The target is the anti-sigma factor antagonist from Amycolatopsis.

Target sequence: MREREEAVAERTSGVLVVEVRGELDIATVLRWTTLIEAAICELPEPHLLVLDLASLEFLSAHGAGGLLEAMKCCRDRGIAGCLIVTPGSVADRVVRLTGLADRVRVFPNRLTAIAACQPEEVRWLPA

Starting binder: MEKDPEELGKELFELIVEDQKRLKEVKLESVLKGAKSIVSLMRDNYKDKEEYKNFIKMVLVFARLIYEKYKDLFKKEGMTFEEMLKFVLKN

This is the structural model for those sequences.
Amino acid sequence: MREREEAVAERTSGVLVVEVRGELDIATVLRWTTLIEAAICELPEPHLLVLDLASLEFLSAHGAGGLLEAMKCCRDRGIAGCLIVTPGSVADRVVRLTGLADRVRVFPNRLTAIAACQPEEVRWLPA
Amino acid sequence: MEKDPEELGKELFELIVEDQKRLKEVKLESVLKGAKSIVSLMRDNYKDKEEYKNFIKMVLVFARLIYEKYKDLFKKEGMTFEEMLKFVLKN
């Protein structure tokens, strides 16, 4: 029985979107990183991973570390990676304070991220 | 980052407090793991020797605030501030 899913993975046109909901902390980070890494390895391989944190209720330092590790996994496979973070949210504060936004591209919504991370034309890198 | 390292240390300390408040029981191990995770993540933001001084300033404020906040836990386990500092700074 599945009353409510903790994560939603969606694949469209080479873009893998994983919605991270609930809490991302020491108790949950292994489950999330395992799910994300498994999704990255499914064929056909995506050109872009979008980790959507818009519905995340809590993000800890352990969780932020897990996000960074997932992005390193993408980089090792030649997959672009980014975060969706609602301005002013709890995730926004953690991402800014820890400097994660200087390491991983952050966008306010999925459409902006997908537009900016085109596989052929331009790969937007940190300034 | 361009934020005052002492103010950043204080803000990162608040992240530890908020994280620990979500636990049924706060244990020294949880505090230390959280602190080390933050220090490890922040280390990557300080790549040169000039920036390293600011990293250390930030960590000292951060670690002192944690130690004082959770002093009963540190006292119970017999861990000194210097031992805590070595632990969170070690890769």
């Amino acid at each position: 029985m599945r009353e409510r899913e903790e994560a939603v993975a969606e694949r469209t046109s080479g873009v893998l979107v994983v919605e991270v909901r609930g809490e991302l902390d020491i108790a949950t980070v292994l489950r999330w990183t395992t799910l994300i890494e498994a999704a990255i390895c499914e064929l056909p391989e995506p050109h872009l991973l979008v980790l959507d944190l818009a519905s995340l209720e809590f993000l800890s330092a352990h969780g932020a570390g897990g996000l960074l590790e997932a992005m390193k996994c993408c980089r090792d496979r030649g997959i672009a990676g980014c975060l969706i973070v609602t301005p002013g949210s709890v995730a926004d504060r953690v991402v800014r304070l820890t400097g994660l936004a200087d390491r991983v591209r952050v966008f306010p919504n999925r459409l902006t991220a997908i537009a900016a991370c085109q596989p052929e034309e331009v790969r937007w890198l940190p300034a | 980052m361009e934020k005052d390292p002492e103010e950043l240390g204080k803000e990162l300390f608040e992240l530890i407090v908020e994280d620990q408040k979500r636990l049924k029981e706060v244990k020294l191990e949880s505090v230390l793991k959280g602190a080390k995770s933050i220090v490890s993540l922040m280390r990557d933001n300080y790549k040169d020797k000039e920036e390293y001084k600011n990293f250390i300033k930030m960590v000292l404020v951060f670690a002192r605030l944690i130690y004082e906040k959770y002093k009963d836990l540190f006292k119970k386990e017999g861990m000194t501030f210097e031992e805590m500092l070595k632990f969170v700074l070690k890769n």

Every structure and every change in binding described here is a computed prediction, and none has been measured.

## Mutant 1: position 60

Leu60→Asn, in the binder's third helix, leaves the modelled interface about as good as before. Neither side chain keeps contact with the target, which probably explains why a polar amide can replace a hydrophobic group. The starting design remains the reference, the best design so far, from which each mutant is made.

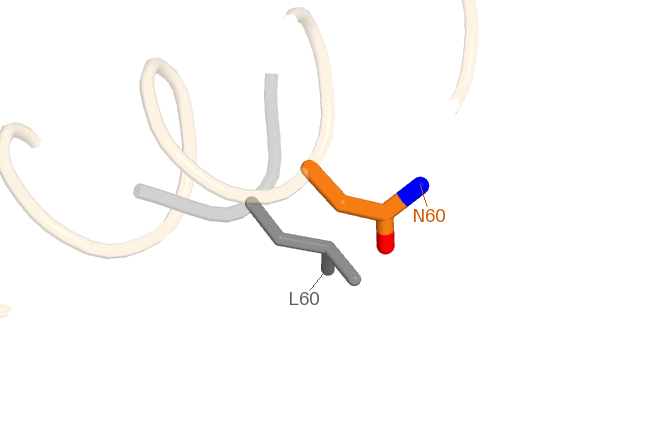
Leu60→Asn, with the old side chain gray and the new one orange; target residues, blue in close-ups, are too distant to appear here. Throughout, dashed lines are the polar contacts of just the one model drawn; some don't hold up in repeat predictions, and the text doesn't count them.

## Mutant 2: position 37

With Ser37→Tyr, in the second helix, the modelled interface deteriorates. Serine lies against the target's Ala61 and His62 and hydrogen-bonds to the histidine. The mutant cannot be placed reliably, but a bulky ring plausibly fails to fit where the small hydroxyl group did.

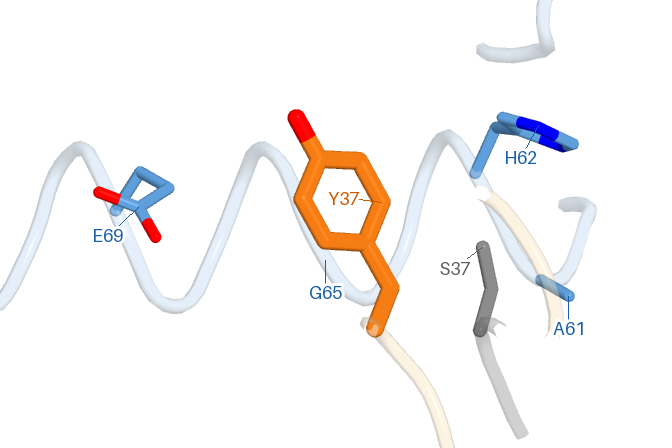
Ser37→Tyr beside target Ala61, His62, Gly65 and Glu69.

## Mutant 3: positions 12, 15 and 18

Leu12→Phe, Leu15→Phe and Glu18→Trp, all in the first helix, make the modelled interface deteriorate sharply. Both leucines rest on target Leu97, while Glu18 has no lasting partner. Aromatic rings may crowd this hydrophobic contact, but the mutant's arrangement is uncertain and no single mutation can be blamed.

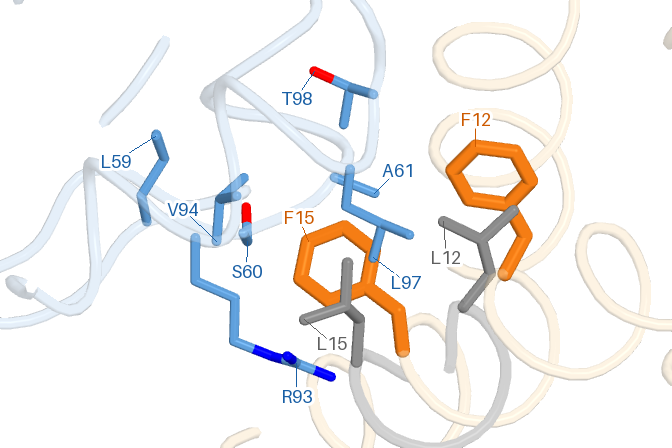
Leu12→Phe and Leu15→Phe, with target residues including Ala61, Val94 and Leu97.

## Mutant 4: positions 18, 33 and 34

When Glu18→Ile is combined with Lys33→Trp and Gly34→Gln, the modelled interface deteriorates. In the reference, Lys33 and Gly34 of the second helix only graze the target around His62. Glycine may leave clearance that glutamine fills, though with three mutations and no dependable structure this is conjecture.

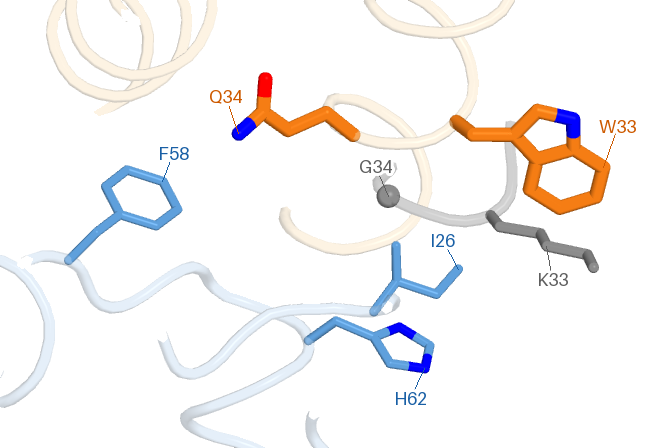
Lys33→Trp and Gly34→Gln near target Ile26, Phe58 and His62.

## Mutant 5: position 33

Lys33→His makes no appreciable difference to the modelled interface. Lysine brushes target Ile26 and His62, whereas histidine settles against His62. Elsewhere, binder Leu8 meets target Leu97, and the backbone of binder Leu41 hydrogen-bonds to target Arg103. Extra contacts need not make a better design, and the reference stays.

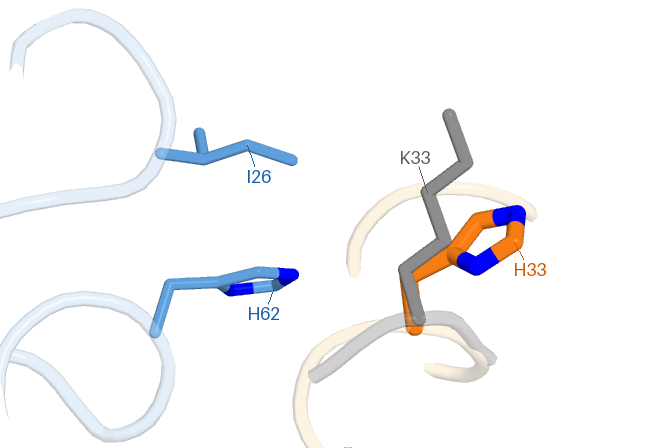
Lys33→His with target Ile26 and His62.

## Mutant 6: position 41

Leu41→Asn, in the second helix, causes a large deterioration in the modelled interface. Leucine sits against target Ala64 and Thr98, and the mutant has no trustworthy placement. Asparagine is only a little smaller but far more polar, which suggests that this patch needs a hydrophobic partner.

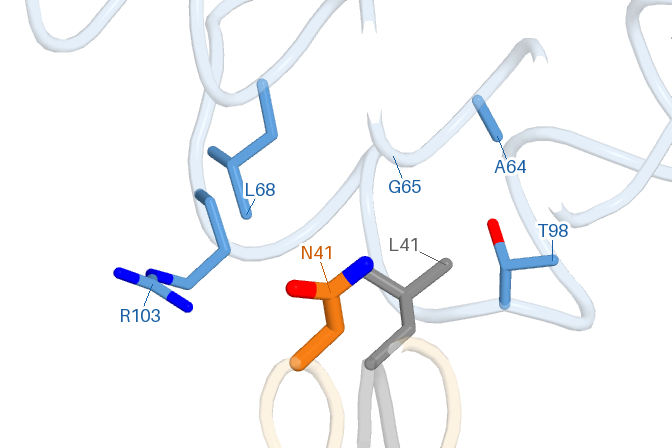
Leu41→Asn among target Ala64, Gly65, Leu68, Thr98 and Arg103.

## Mutant 7: positions 11, 34 and 45

With Glu11→Asp, Gly34→Ala and Asn45→Leu together, the modelled interface deteriorates. In the reference, Glu11 leans on target Leu97, Gly34 skims target Ala61 and His62, and the loop residue Asn45 hydrogen-bonds to the backbone of target Thr98. Shorter reach, added bulk or the lost amide could each matter, but the new contacts are unresolved.

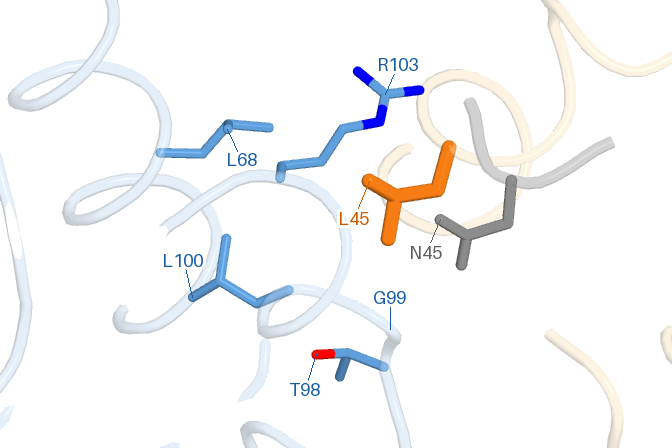
Asn45→Leu near target Thr98, Gly99, Leu100 and Arg103.

## Mutant 8: position 19

Asp19→Glu, in the first helix, improves the modelled interface. Aspartate touches only target Phe58. Glutamate keeps that contact, adds target Ser60 and hydrogen-bonds to the backbone of Ala61. The extra methylene probably lets the same charge reach the start of a target helix, where exposed backbone NH groups suit a carboxylate.

Binder Asn45 also shifts its hydrogen bond from the backbone of target Thr98 to that of Gly99, and meets Arg103. This mutant becomes the reference.

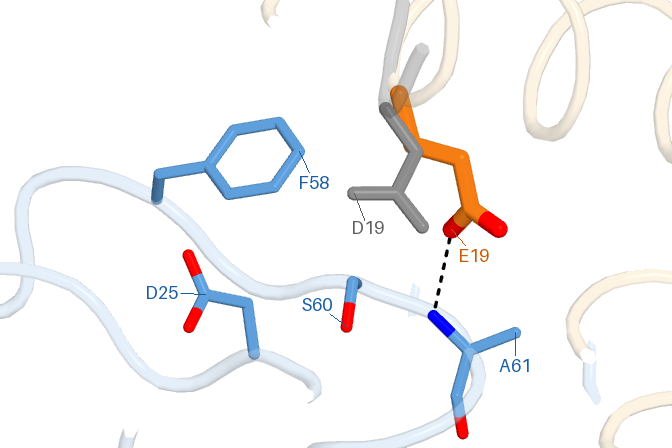
Asp19→Glu with target Asp25, Phe58, Ser60 and Ala61.

## Mutant 9: position 41

After Leu41→Tyr, the modelled interface deteriorates severely. The reference leucine nestles among target Ala64, Thr98 and Leu100, while the tyrosine's position cannot be established. Together with the asparagine result, this suggests a site that favors hydrophobic groups but cannot take a large, rigid ring.

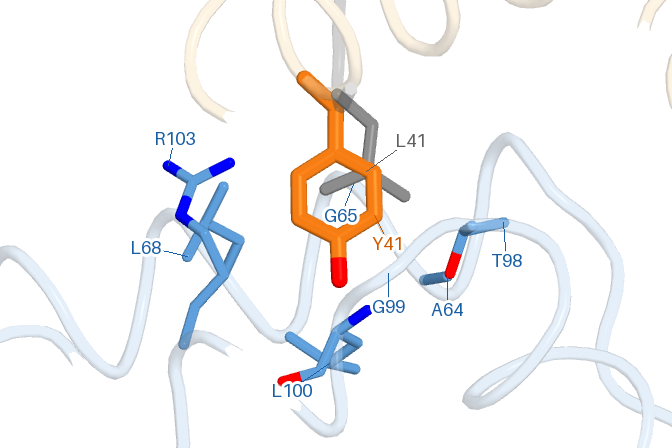
Leu41→Tyr amid target residues including Ala64, Leu68, Thr98 and Leu100.

## Mutant 10: position 22

Arg22→Trp, in the first helix, makes the modelled interface deteriorate. Arginine forms a salt bridge with target Glu23 and lies against Phe58. Tryptophan touches both but has no charge to pair with the glutamate. Binder Glu19 and Asn45 also lose their hydrogen bonds to the target backbone, so the cost may extend beyond the salt bridge.

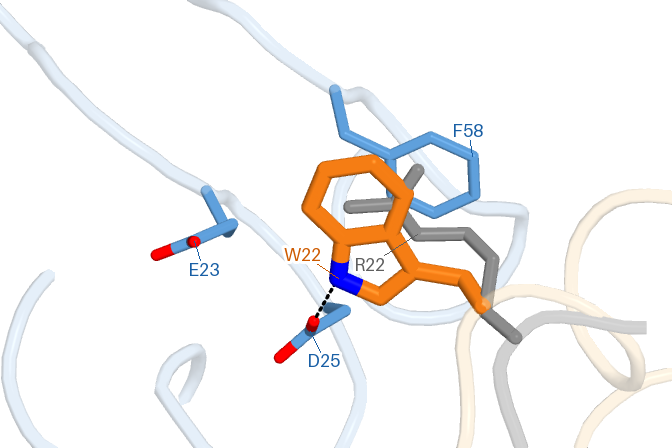
Arg22→Trp beside target Glu23, Asp25 and Phe58.

## Mutant 11: position 42

With Met42→Arg, in the second helix, the modelled interface improves. Arginine retains methionine's contact with target Thr98 and adds a hydrogen bond to the backbone of Leu97. A target helix ends here, and its free carbonyl oxygens likely suit a positively charged donor.

Nearby, binder Leu41 gains contact with target Gly65, and binder Asn45 trades target Gly99 and Arg103 for a hydrogen bond to Asp102. The new reference carries Glu19 and Arg42.

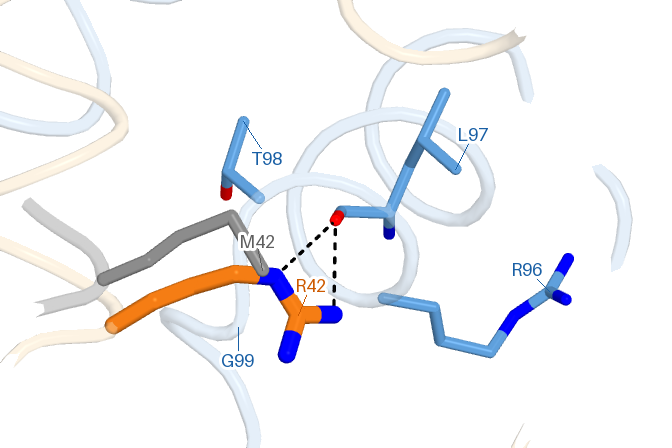
Met42→Arg with target Arg96, Leu97, Thr98 and Gly99.

## Mutant 12: position 33

Lys33→Leu leaves the modelled interface essentially level. In this reference, lysine lies against target Ile26 and His62, and leucine keeps only His62. As with histidine earlier, lysine's charge appears dispensable. The reference is unchanged.

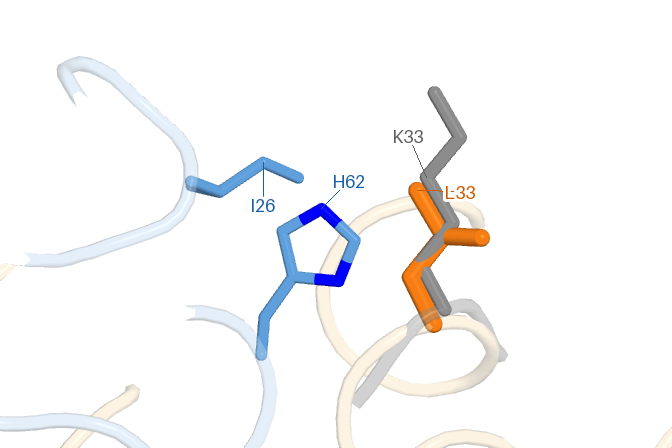
Lys33→Leu next to target Ile26 and His62.

## Mutant 13: positions 23, 33 and 41

Leu23→Tyr, Lys33→Leu and Leu41→Met together improve the modelled interface. In the loop after the first helix, Leu23 hardly reaches target Ile26, whereas tyrosine hydrogen-bonds to target Asp25. Leu33 contacts target Ile26 and His62, as lysine did. Met41 preserves leucine's contacts with target Ala64, Gly65, Leu68, Thr98 and Leu100, and its backbone still bonds to Arg103. Being flexible and hydrophobic, methionine plausibly fits where asparagine and tyrosine do not.

Elsewhere, binder Ile38 gains target Thr98, and binder Asn45 loses its bond to target Asp102. Since Lys33→Leu alone is neutral, the other mutations are likelier sources of the gain, but neither is tested alone. All three enter the reference.

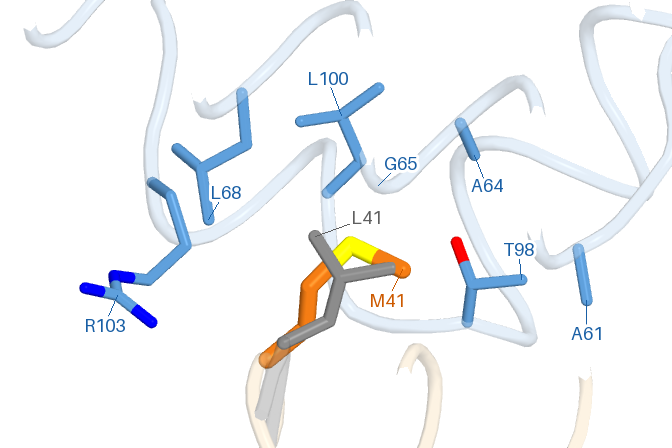
Leu41→Met among target residues including Ala64, Gly65, Leu68, Thr98 and Leu100.

## Mutant 14: position 44

With Asp44→Glu, in the loop after the second helix, the modelled interface holds steady. Both acids form a salt bridge with target Arg103, and glutamate also rests against it. Charge seems to matter more than length here, and the reference keeps aspartate.

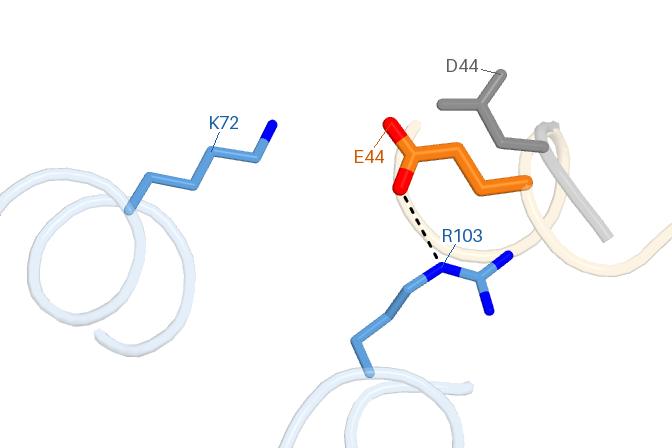
Asp44→Glu with target Lys72 and Arg103.

## Mutant 15: position 90

Lys90→Glu, near the binder's C terminus, has no clear effect on the modelled interface and is not kept. Neither residue engages the target consistently, which likely explains why reversing the charge matters so little.

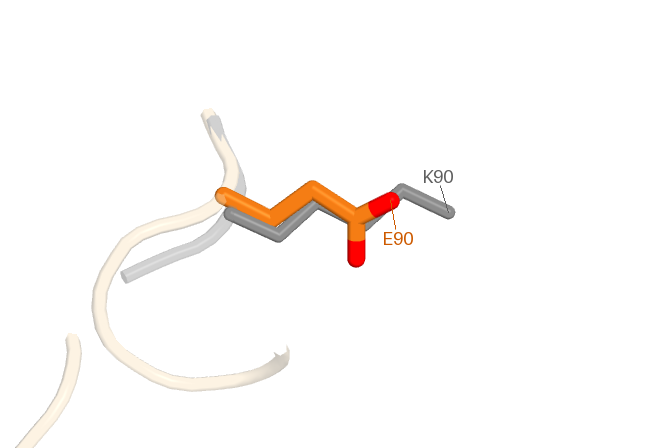
Lys90→Glu, with no target residue near enough to show.

## Mutant 16: position 45

Asn45→Leu neither improves nor worsens the modelled interface. Asparagine has no stable partner in this reference, and leucine's new contacts with target Asp102 and Arg103 bring no evident benefit, so Asn45 stays. This does not clear the same mutation in mutant 7, where it removed a hydrogen bond.

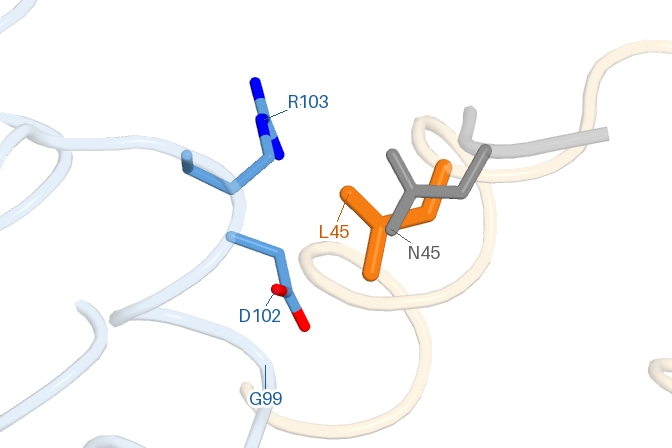
Asn45→Leu beside target Gly99, Asp102 and Arg103.

## Mutant 17: position 30

After Ser30→Ala, in the second helix, the modelled interface fares about the same. Alanine sits against target Ile26, which serine only skims, and binder Glu19 packs against target Ala61. These additions are apparently too small to matter, and serine is retained.

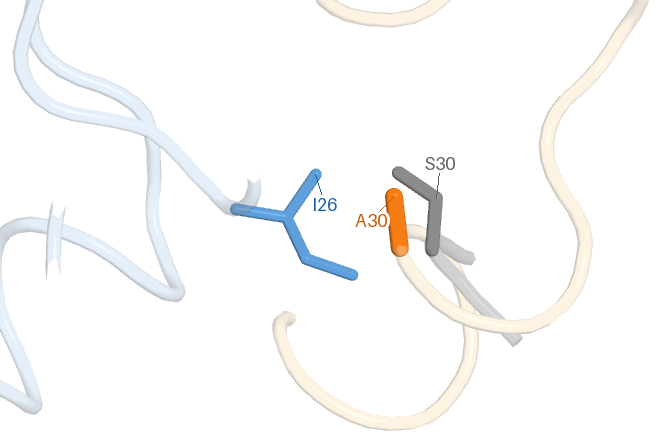
Ser30→Ala with target Ile26.

## Mutant 18: positions 22, 37 and 41

With Arg22→Met, Ser37→His and Met41→Tyr, the modelled interface deteriorates greatly. The mutations remove the charge paired with target Glu23, the hydroxyl bonded to target His62, and the flexible chain lying between target Ala64 and Thr98. No reliable structure emerges. Tyrosine at position 41 is very damaging alone in mutant 9, so it is a likely contributor.

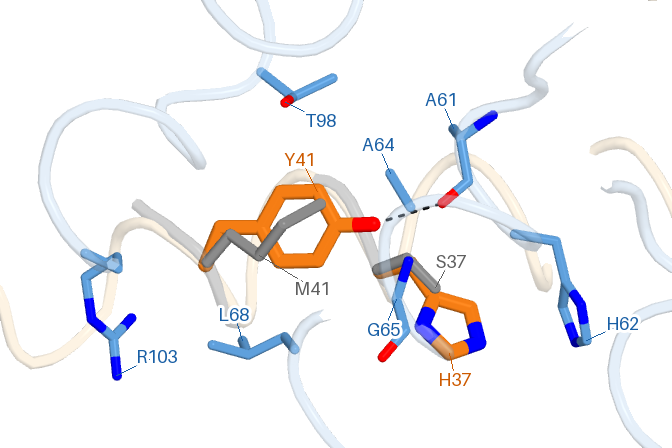
Ser37→His and Met41→Tyr near target residues including His62, Ala64, Leu68 and Thr98.

## The resulting design

The best design is mutant 13, whose modelled interface is confidently predicted and greatly improved over the start. It carries Asp19→Glu, Leu23→Tyr, Lys33→Leu, Leu41→Met and Met42→Arg.

Final binder: MEKDPEELGKELFELIVEEQKRYKEVKLESVLLGAKSIVSMRRDNYKDKEEYKNFIKMVLVFARLIYEKYKDLFKKEGMTFEEMLKFVLKN

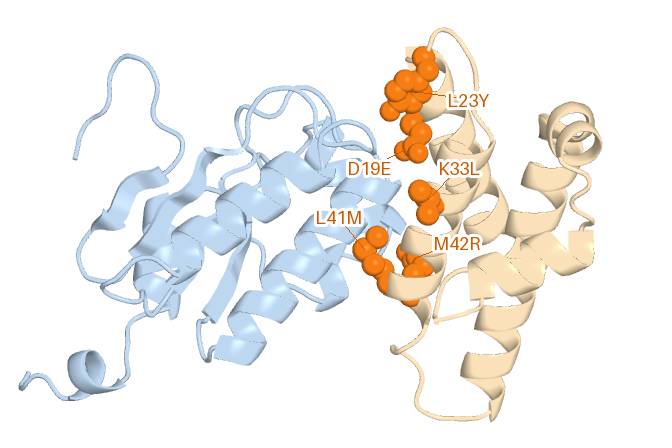
The final complex, with the target pale blue, the binder pale orange and the side chains that differ from the start as orange spheres.

## What this target wants

The predictions favor a hydrophobic center without aromatic bulk. Binder position 41 takes methionine or leucine against target Ala64, Gly65, Leu68, Thr98 and Leu100. Binder Ile38 lies on target Ala61 and Thr98, while binder Glu11, Leu12 and Leu15 cover target Leu97.

Around this center, they favor polar groups with suitable reach: glutamate at 19 for the backbone of target Ala61, arginine at 42 for the backbone of target Leu97, and a small serine at 37 for target His62. Arginine at 22 pairs with target Glu23, and either acid at 44 pairs with target Arg103. Tyrosine at 23 may help through target Asp25.

Binder positions 30, 33, 45, 60 and 90 tolerate the single mutations tried. The predictions argue against asparagine or tyrosine at 41, tyrosine at 37, tryptophan at 22, and aromatic residues placed together at 12, 15 and 18.